# Mutating an antibody Fv against an HPr domain-containing protein

The starting design is an antibody Fv that sits on a largely helical surface of an HPr domain-containing protein from Eubacteriales, mostly using its heavy-chain loops.

Target: MSKKELVVGTSLVERPIAMLVQTAGRYASELHLQMDNKNINLKSIMGVISIGNLVGHDVVISADGPDEEEALEAIVEFLS

Starting design: VH: QVQLQQSGPELVKPGASVKMSCKASGYTFTDYFLGWVKQRTGQGLEWIGEINPYNGRAYYNEKFKDKATLTADKSSNTAYMQLSSLTSEDSAVYFCARLTVTDTESIDYWGQGTTVTVSS VL: DIELTQSPASLSASVGETVTITCRASGNISNYLAWYQQKQGKSPQLLVYKASNLADGVPSRFSGSGSGTQYSLKINSLQPEDFGSYYCQHSSQGPPLTFGGGTKLEIK

This is the structural model for those sequences.
Amino acid sequence: MSKKELVVGTSLVERPIAMLVQTAGRYASELHLQMDNKNINLKSIMGVISIGNLVGHDVVISADGPDEEEALEAIVEFLS
Amino acid sequence: QVQLQQSGPELVKPGASVKMSCKASGYTFTDYFLGWVKQRTGQGLEWIGEINPYNGRAYYNEKFKDKATLTADKSSNTAYMQLSSLTSEDSAVYFCARLTVTDTESIDYWGQGTTVTVSS
Amino acid sequence: DIELTQSPASLSASVGETVTITCRASGNISNYLAWYQQKQGKSPQLLVYKASNLADGVPSRFSGSGSGTQYSLKINSLQPEDFGSYYCQHSSQGPPLTFGGGTKLEIK
């Protein structure tokens, strides 16, 4: 399992939130976003939509699986 | 209106490479994955792969990972596919395709296709 | 990977008839299925997404249905412009995007 803490950047405002889910779906690893007391499966469109505004929040991204390093990098880049 | 304008037909020799283009207009190029589909004459559709034009990350069907290379130039709103080590099996029409920005990854717009003919 | 099996591979029908084309998935795709129409010499066009939703501008005589591993495209009251090839496509998250083998619809 690999993890990365980051502050969600303003580049997310410029892209559809569903594209985050599509990006996560390209990887075999489990992918989660933790914000406050929520832990969201990044492969679930309903989960991601339910969070609300992500921009400017501290989050922890976790990836667990055979491609976890590449998956983590892709999600962190999307959110930066 | 959304348009994907592909480059013209290519006549090439076996063993060569070819690079084709897909110029997008009428939408924000970096907001949609852009995919590529192969269709041999009288045959069905095959998915080659897709690219995220924002960051240049490409994702390939295993069958095509050693054949195709996908790139994108977000300053010109243009995606490219290069096919290497061409054989007669590569003779086909190649479409670029815009994936929807939903969890259902359907294709809502297609280019007109680029015909590649590989002949001795 | 999910394999899609379309049937029939070809069929002929008269204007005004109703036809049904089926698509069977090798595993549950939870309605993440699309249908495309391709007329001779043209690019494919989206007809149906997420199993049953008509794309913009698609006539209501087209309908999609199904769930799990079994899906169908139905065309009521065939028109001359409906001839061509039809493809299903799996679009669920995770597994690679794949197409069915196609169904060629010829008008008698």
């Amino acid at each position: 399992m690999s993890k990365k803490e980051l502050v969600v950047g303003t580049s997310l405002v410029e892209r559809p939130i569903a594209m985050l889910v599509q990006t996560a779906g390209r990887y075999a690893s489990e992918l989660h976003l933790q914000m406050d007391n929520k832990n969201i499966n990044l492969k679930s469109i309903m989960g991601v939509i339910s969070i609300g505004n992500l921009v400017g929040h501290d989050v922890v991204i976790s990836a667990d699986g055979p491609d976890e390093e590449e998956a983590l990098e892709a999600i962190v880049e999307f959110l930066s | 209106q959304v348009q994907l304008q592909q480059s013209g037909p290519e006549l090439v020799k076996p063993g060569a490479s070819v690079k084709m283009s897909c110029k997008a207009s009428g939408y924000t190029f970096t907001d949609y994955f852009l995919g590529w589909v192969k269709q041999r004459t009288g045959q069905g559709l095959e998915w080659i792969g897709e690219i995220n034009p924002y960051n240049g990350r490409a994702y390939y069907n295993e069958k095509f990972k050693d054949k195709a290379t996908l790139t994108a130039d977000k300053s010109s709103n243009t995606a490219y596919m290069q096919l290497s080590s061409l054989t007669s099996e590569d003779s086909a029409v190649y479409f670029c395709a815009r994936l929807t920005v939903t969890d259902t990854e359907s294709i809502d717009y297609w280019g007109q296709g680029t015909t590649v003919t590989v002949s001795s | 990977d999910i394999e899609l099996t379309q049937s029939p591979a070809s069929l002929s029908a008269s204007v005004g008839e109703t036809v049904t084309i089926t698509c069977r998935a090798s595993g549950n795709i939870s309605n993440y299925l699309a249908w495309y129409q391709q007329k001779q010499g043209k690019s494919p066009q989206l007809l149906v997404y997420k199993a049953s939703n008509l794309a913009d501008g698609v006539p209501s005589r087209f309908s999609g249905s199904g769930s799990g591993t079994q899906y169908s495209l139905k065309i009521n009251s065939l028109q001359p412009e409906d001839f061509g090839s039809y493809y299903c496509q799996h679009s669920s998250q995770g597994p690679p995007l794949t197409f069915g083998g196609g169904t060629k619809l010829e008008i008698k």

Numbering is sequential along each chain. Heavy-chain Glu50 and Glu105 form salt bridges with target Arg26, heavy-chain Phe33 lies against target Met19 and Arg26, and the CDR-H3 backbone hydrogen-bonds to target Gln22. CDR-H2 also reaches target Arg15, Tyr27 and Glu77. Every structure and binding effect here is computed rather than measured.

## Light-chain G94E

G94E, in CDR-L3, gives a predicted gain and is carried forward. The glycine makes a backbone hydrogen bond with target Gly25, whereas the glutamate has no lasting target contact, so the contacts do not explain the gain.

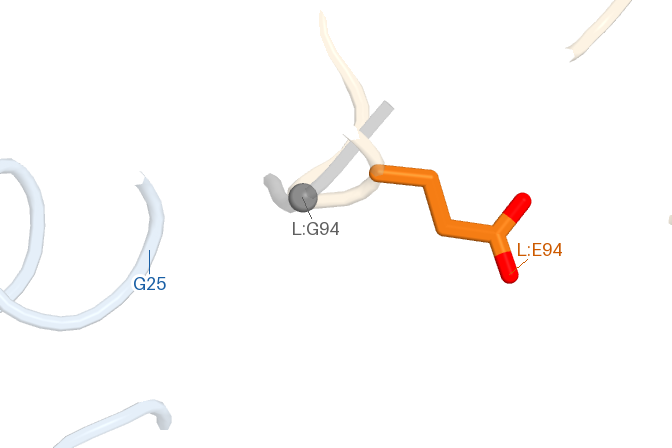
Light-chain G94E near target Gly25, with the old residue gray, the new one orange and the target blue. Each close-up shows one of several predicted models, with close polar atoms joined by dashes; the discussion ignores those that don't recur across predictions.

## Heavy-chain Y54K

With Y54K, the Fv is expected to be a much weaker binder than the best design so far. The CDR-H2 tyrosine rests against target Arg15, and the mutant cannot be placed reliably. Replacing a ring with a positive charge beside arginine is plausibly unfavorable.

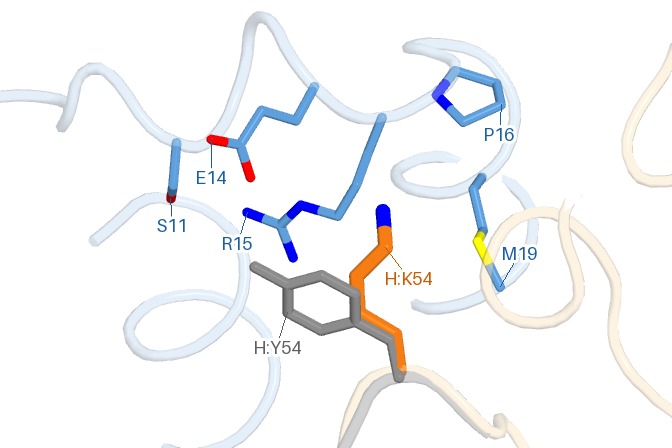
Heavy-chain Y54K overlaid on the earlier pose, near target Glu14, Arg15 and Pro16.

## Heavy-chain R57N + light-chain Q93E

R57N+Q93E brings a large predicted loss. Beforehand, heavy-chain Arg57 touches target Ala74 and pairs with Glu77, while light-chain Gln93 contacts target Lys43 and hydrogen-bonds to its backbone. The new pose is uncertain; losing the salt bridge may matter, but either mutation could be responsible.

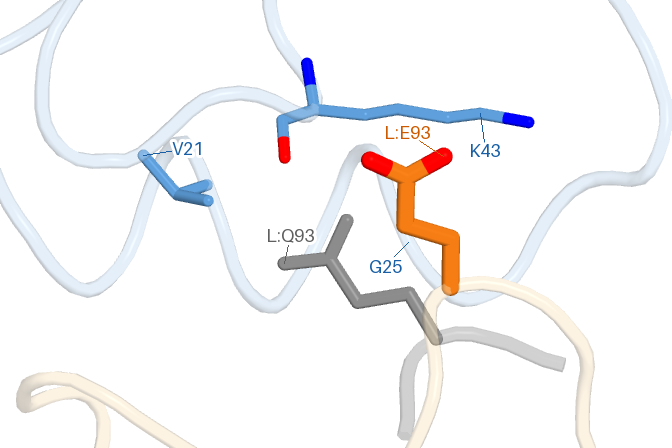
Light-chain Q93E with target Val21, Gly25 and Lys43.

## Heavy-chain N55D + light-chain Q93F

The modelled interface improves greatly with N55D+Q93F, and both mutations are kept. Light-chain residue 93 leaves target Lys43 and, as phenylalanine, settles against Val21, Gln22 and Ile45, a largely nonpolar patch suited to a ring. Heavy-chain Asp103 loses its packing with target Ile45.

Heavy-chain Asn55 only grazes target Glu77, and aspartate puts a like charge beside it. The ring therefore looks the likelier benefit, though this design does not separate the two.

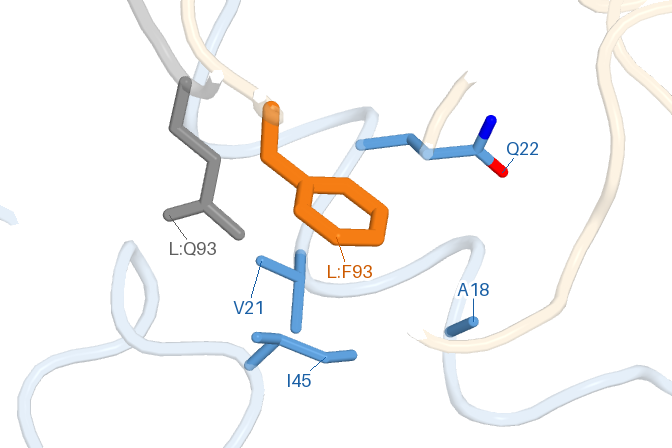
Light-chain Q93F with target Val21, Gln22 and Ile45, the old binder overlaid on the new pose.

## Light-chain Y32N+F93E

Y32N+F93E makes the modelled interface deteriorate sharply. Light-chain Glu93 gains a salt bridge to target Lys43 but gives up the phenylalanine's packing, and light-chain residue 32 loses a marginal contact with target Ile45. Light-chain Pro95 also comes away from target Gly25 and Arg26. The new charge pair apparently cannot make up for these losses.

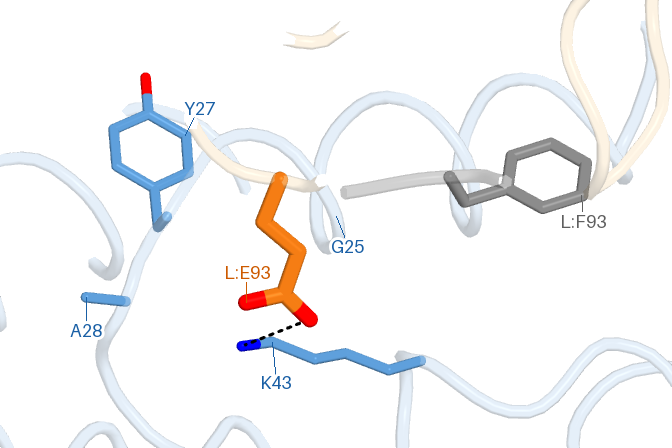
Light-chain F93E with target Gly25, Tyr27 and Lys43, the old binder overlaid on the new pose.

## Heavy-chain F33W + light-chain Y32H

A large predicted loss follows F33W+Y32H. In the best design so far, heavy-chain Phe33 fits against target Met19, Gln22 and Arg26, while light-chain Tyr32 just brushes target Ile45. Tryptophan may be too bulky here, but with two mutations and no dependable pose, the cause stays open.

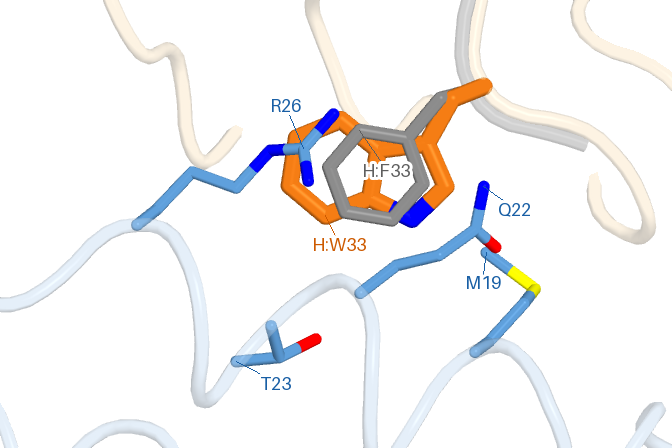
Heavy-chain F33W overlaid on the earlier pose, near target Met19, Gln22 and Arg26.

## Heavy-chain D31I + light-chain Y32A

The D31I+Y32A design is expected to be a stronger binder and becomes the best design so far. Heavy-chain Ile31 meets target Pro16 as the aspartate does, but offers its ring a nonpolar partner. Light-chain Ala32 makes no persistent target contact.

Nearby, heavy-chain Tyr54 gains packing and a hydrogen bond with target Glu14, heavy-chain Val101 shifts from target Pro16 to Ala18, and heavy-chain Thr100 loses its backbone bond to target Gln22. Neither mutation can be credited alone.

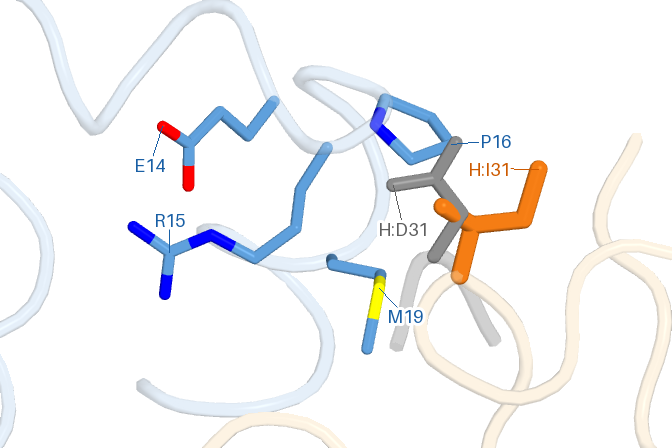
Heavy-chain D31I with target Arg15, Pro16 and Met19.

## Heavy-chain Y54N + light-chain E94N

Y54N+E94N yields a predicted loss. Heavy-chain Asn54 scarcely reaches target Arg15 and lacks the tyrosine's contacts with Glu14. Light-chain residue 94 only skims target Gly25 either way, which suggests that the missing ring matters more.

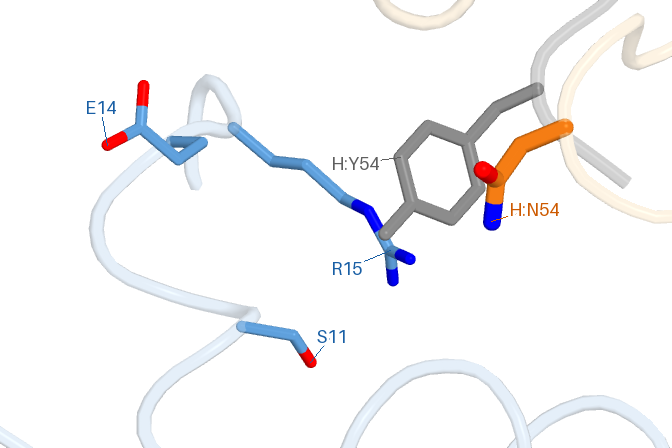
Heavy-chain Y54N with target Ser11, Glu14 and Arg15.

## Heavy-chain Y59W

Y59W leaves predicted binding about the same, so the tyrosine stays. Both rings lie against target Arg26 and Tyr27 and hydrogen-bond to the latter. This site seems to accept either polar aromatic side chain.

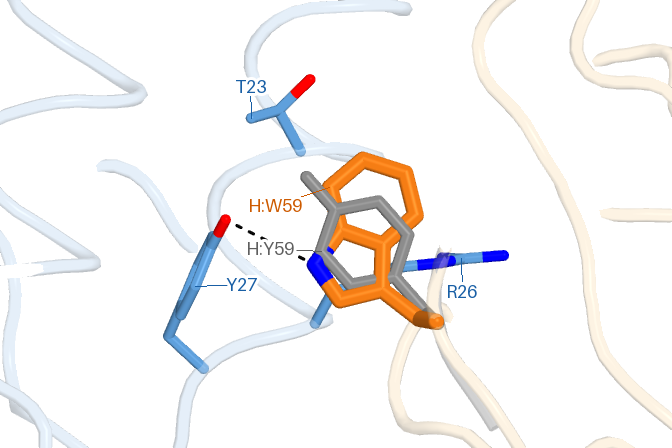
Heavy-chain Y59W with target Thr23, Arg26 and Tyr27.

## Heavy-chain E105G

The modelled interface deteriorates greatly with E105G. This CDR-H3 glutamate lies along target Gln22, hydrogen-bonds to it and forms a salt bridge with Arg26. Glycine retains only a faint touch on Gln22, and light-chain Phe93 loses target Ile45. Contacts gained elsewhere appear unable to replace the acid.

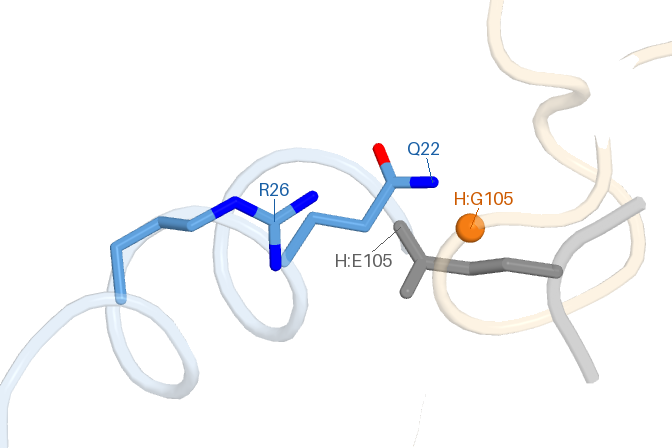
Heavy-chain E105G with target Gln22 and Arg26.

## Heavy-chain T30Q+F33L

T30Q+F33L is expected to give a far weaker binder. Before mutation, heavy-chain Thr30 is at the fringe of target Arg15 and Met19, while heavy-chain Phe33 presses against target Met19 and Gln22. Position 33 has more to lose, but the mutant's pose is too uncertain to assign a cause.

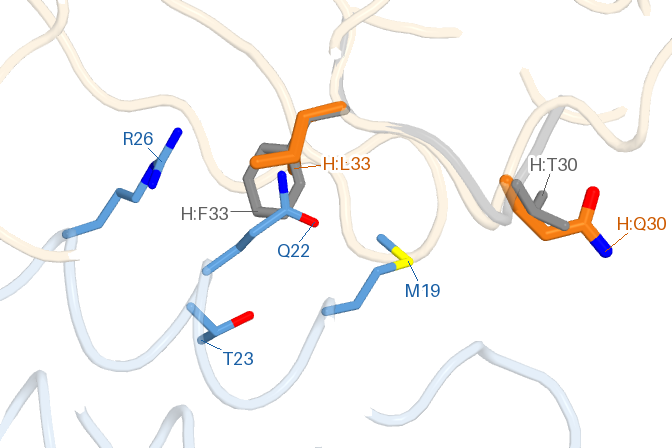
Heavy-chain T30Q+F33L overlaid on the earlier pose, near target Met19, Gln22 and Arg26.

## Heavy-chain Y59R+D103L

For Y59R+D103L, the predicted loss is large. Heavy-chain Tyr59 engages target Arg26 and Tyr27, whereas heavy-chain Asp103 hardly meets target Ile45. No reliable pose emerges. The new arginine might be repelled by target Arg26, although the leucine could also contribute.

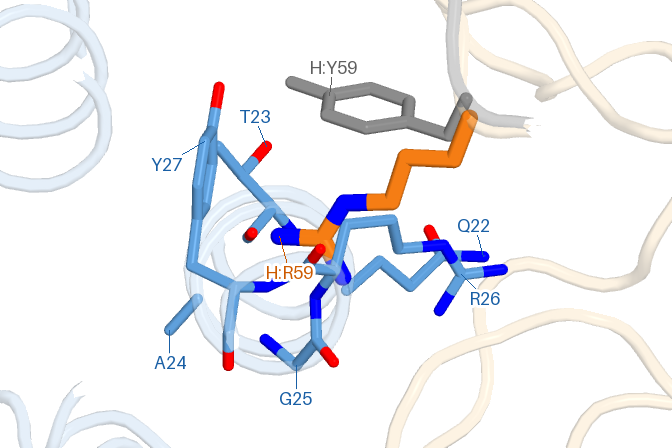
Heavy-chain Y59R overlaid on the earlier pose, near target Arg26 and Tyr27.

## Heavy-chain Y32D

Y32D causes the modelled interface to deteriorate severely. Both tyrosine and aspartate make only glancing contact with target Met19, yet heavy-chain Glu105 loses its hold on target Gln22 and Arg26. The effect seems indirect, perhaps because the tyrosine helps position CDR-H3.

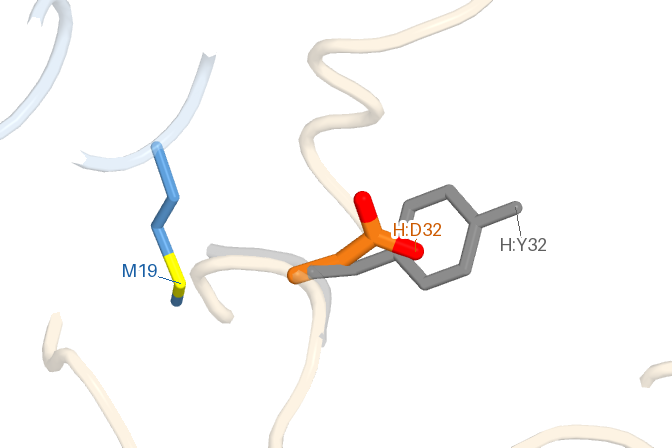
Heavy-chain Y32D beside target Met19.

## Heavy-chain F33L

On its own, F33L produces a large predicted loss. Leucine still contacts target Met19 and Gln22, but heavy-chain Tyr59 loses its hydrogen bond to target Tyr27. Since the design containing tryptophan also fares poorly, phenylalanine's particular size and flat shape may matter more than hydrophobicity alone.

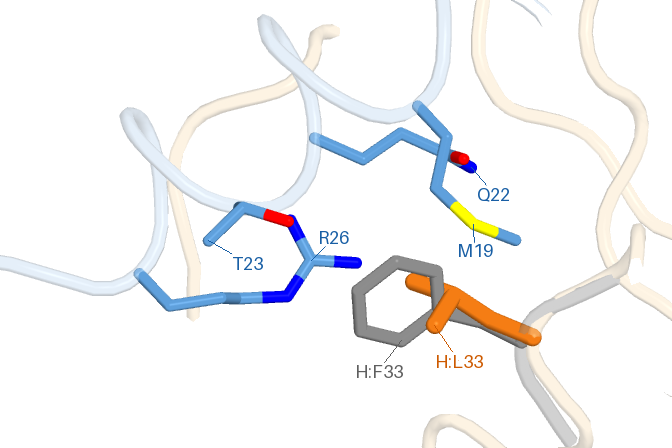
Heavy-chain F33L with target Met19, Gln22 and Arg26.

## Heavy-chain D55N

The reversion D55N leaves the modelled interface about as good as before and is not adopted. Asparagine replaces the like-charge approach to target Glu77 with a hydrogen bond, while light-chain Pro95 loses contact with target Gly25. This neutral result points to light-chain Q93F as the source of the predicted gain from N55D+Q93F.

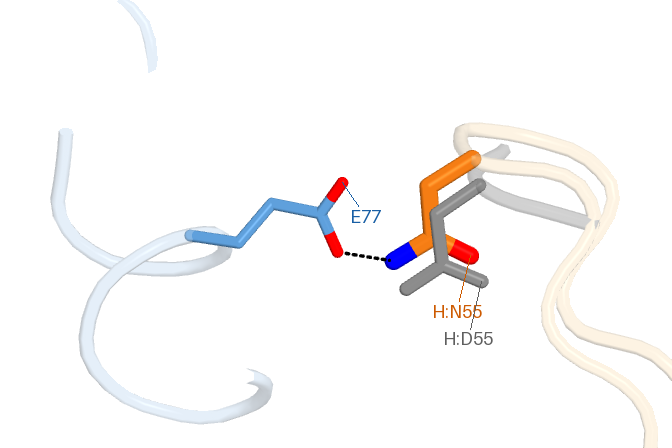
Heavy-chain D55N beside target Glu77.

## The final design and what the target favors

The best design overall carries heavy-chain D31I+N55D and light-chain Y32A+Q93F+G94E. Its interface is modelled with confidence, and it is expected to be a much stronger binder than the starting design.

Final design: VH: QVQLQQSGPELVKPGASVKMSCKASGYTFTIYFLGWVKQRTGQGLEWIGEINPYDGRAYYNEKFKDKATLTADKSSNTAYMQLSSLTSEDSAVYFCARLTVTDTESIDYWGQGTTVTVSS VL: DIELTQSPASLSASVGETVTITCRASGNISNALAWYQQKQGKSPQLLVYKASNLADGVPSRFSGSGSGTQYSLKINSLQPEDFGSYYCQHSSFEPPLTFGGGTKLEIK

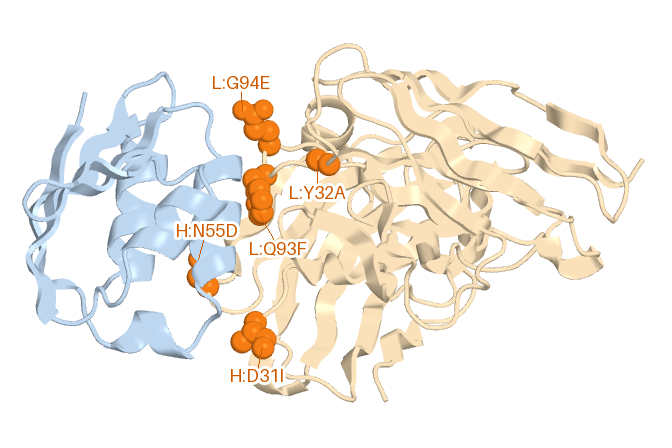
The final complex, with the target pale blue, the binder pale orange and the side chains that differ from the start as orange spheres.

The predictions favor aromatic rings around an acidic anchor. That anchor is heavy-chain Glu105, which holds target Gln22 and, alongside heavy-chain Glu50, pairs with target Arg26. Phenylalanine is preferred at light-chain 93, over target Val21, Gln22 and Ile45, and at heavy-chain 33, over target Met19 and Gln22. Tyrosine suits heavy-chain 54 beside target Glu14 and Arg15, and tyrosine or tryptophan suits heavy-chain 59 beside target Tyr27.

Heavy-chain Ile31 and Arg57 and light-chain Ala32 are supported only by paired mutations, and light-chain Glu94 helps for reasons unexplained. Heavy-chain 55 accepts aspartate or asparagine.

The predictions disfavor trading these rings for charged side chains, resizing heavy-chain Phe33 or removing the acid at heavy-chain 105. They also favor keeping heavy-chain Tyr32, which hardly contacts the target but may support the residues that do.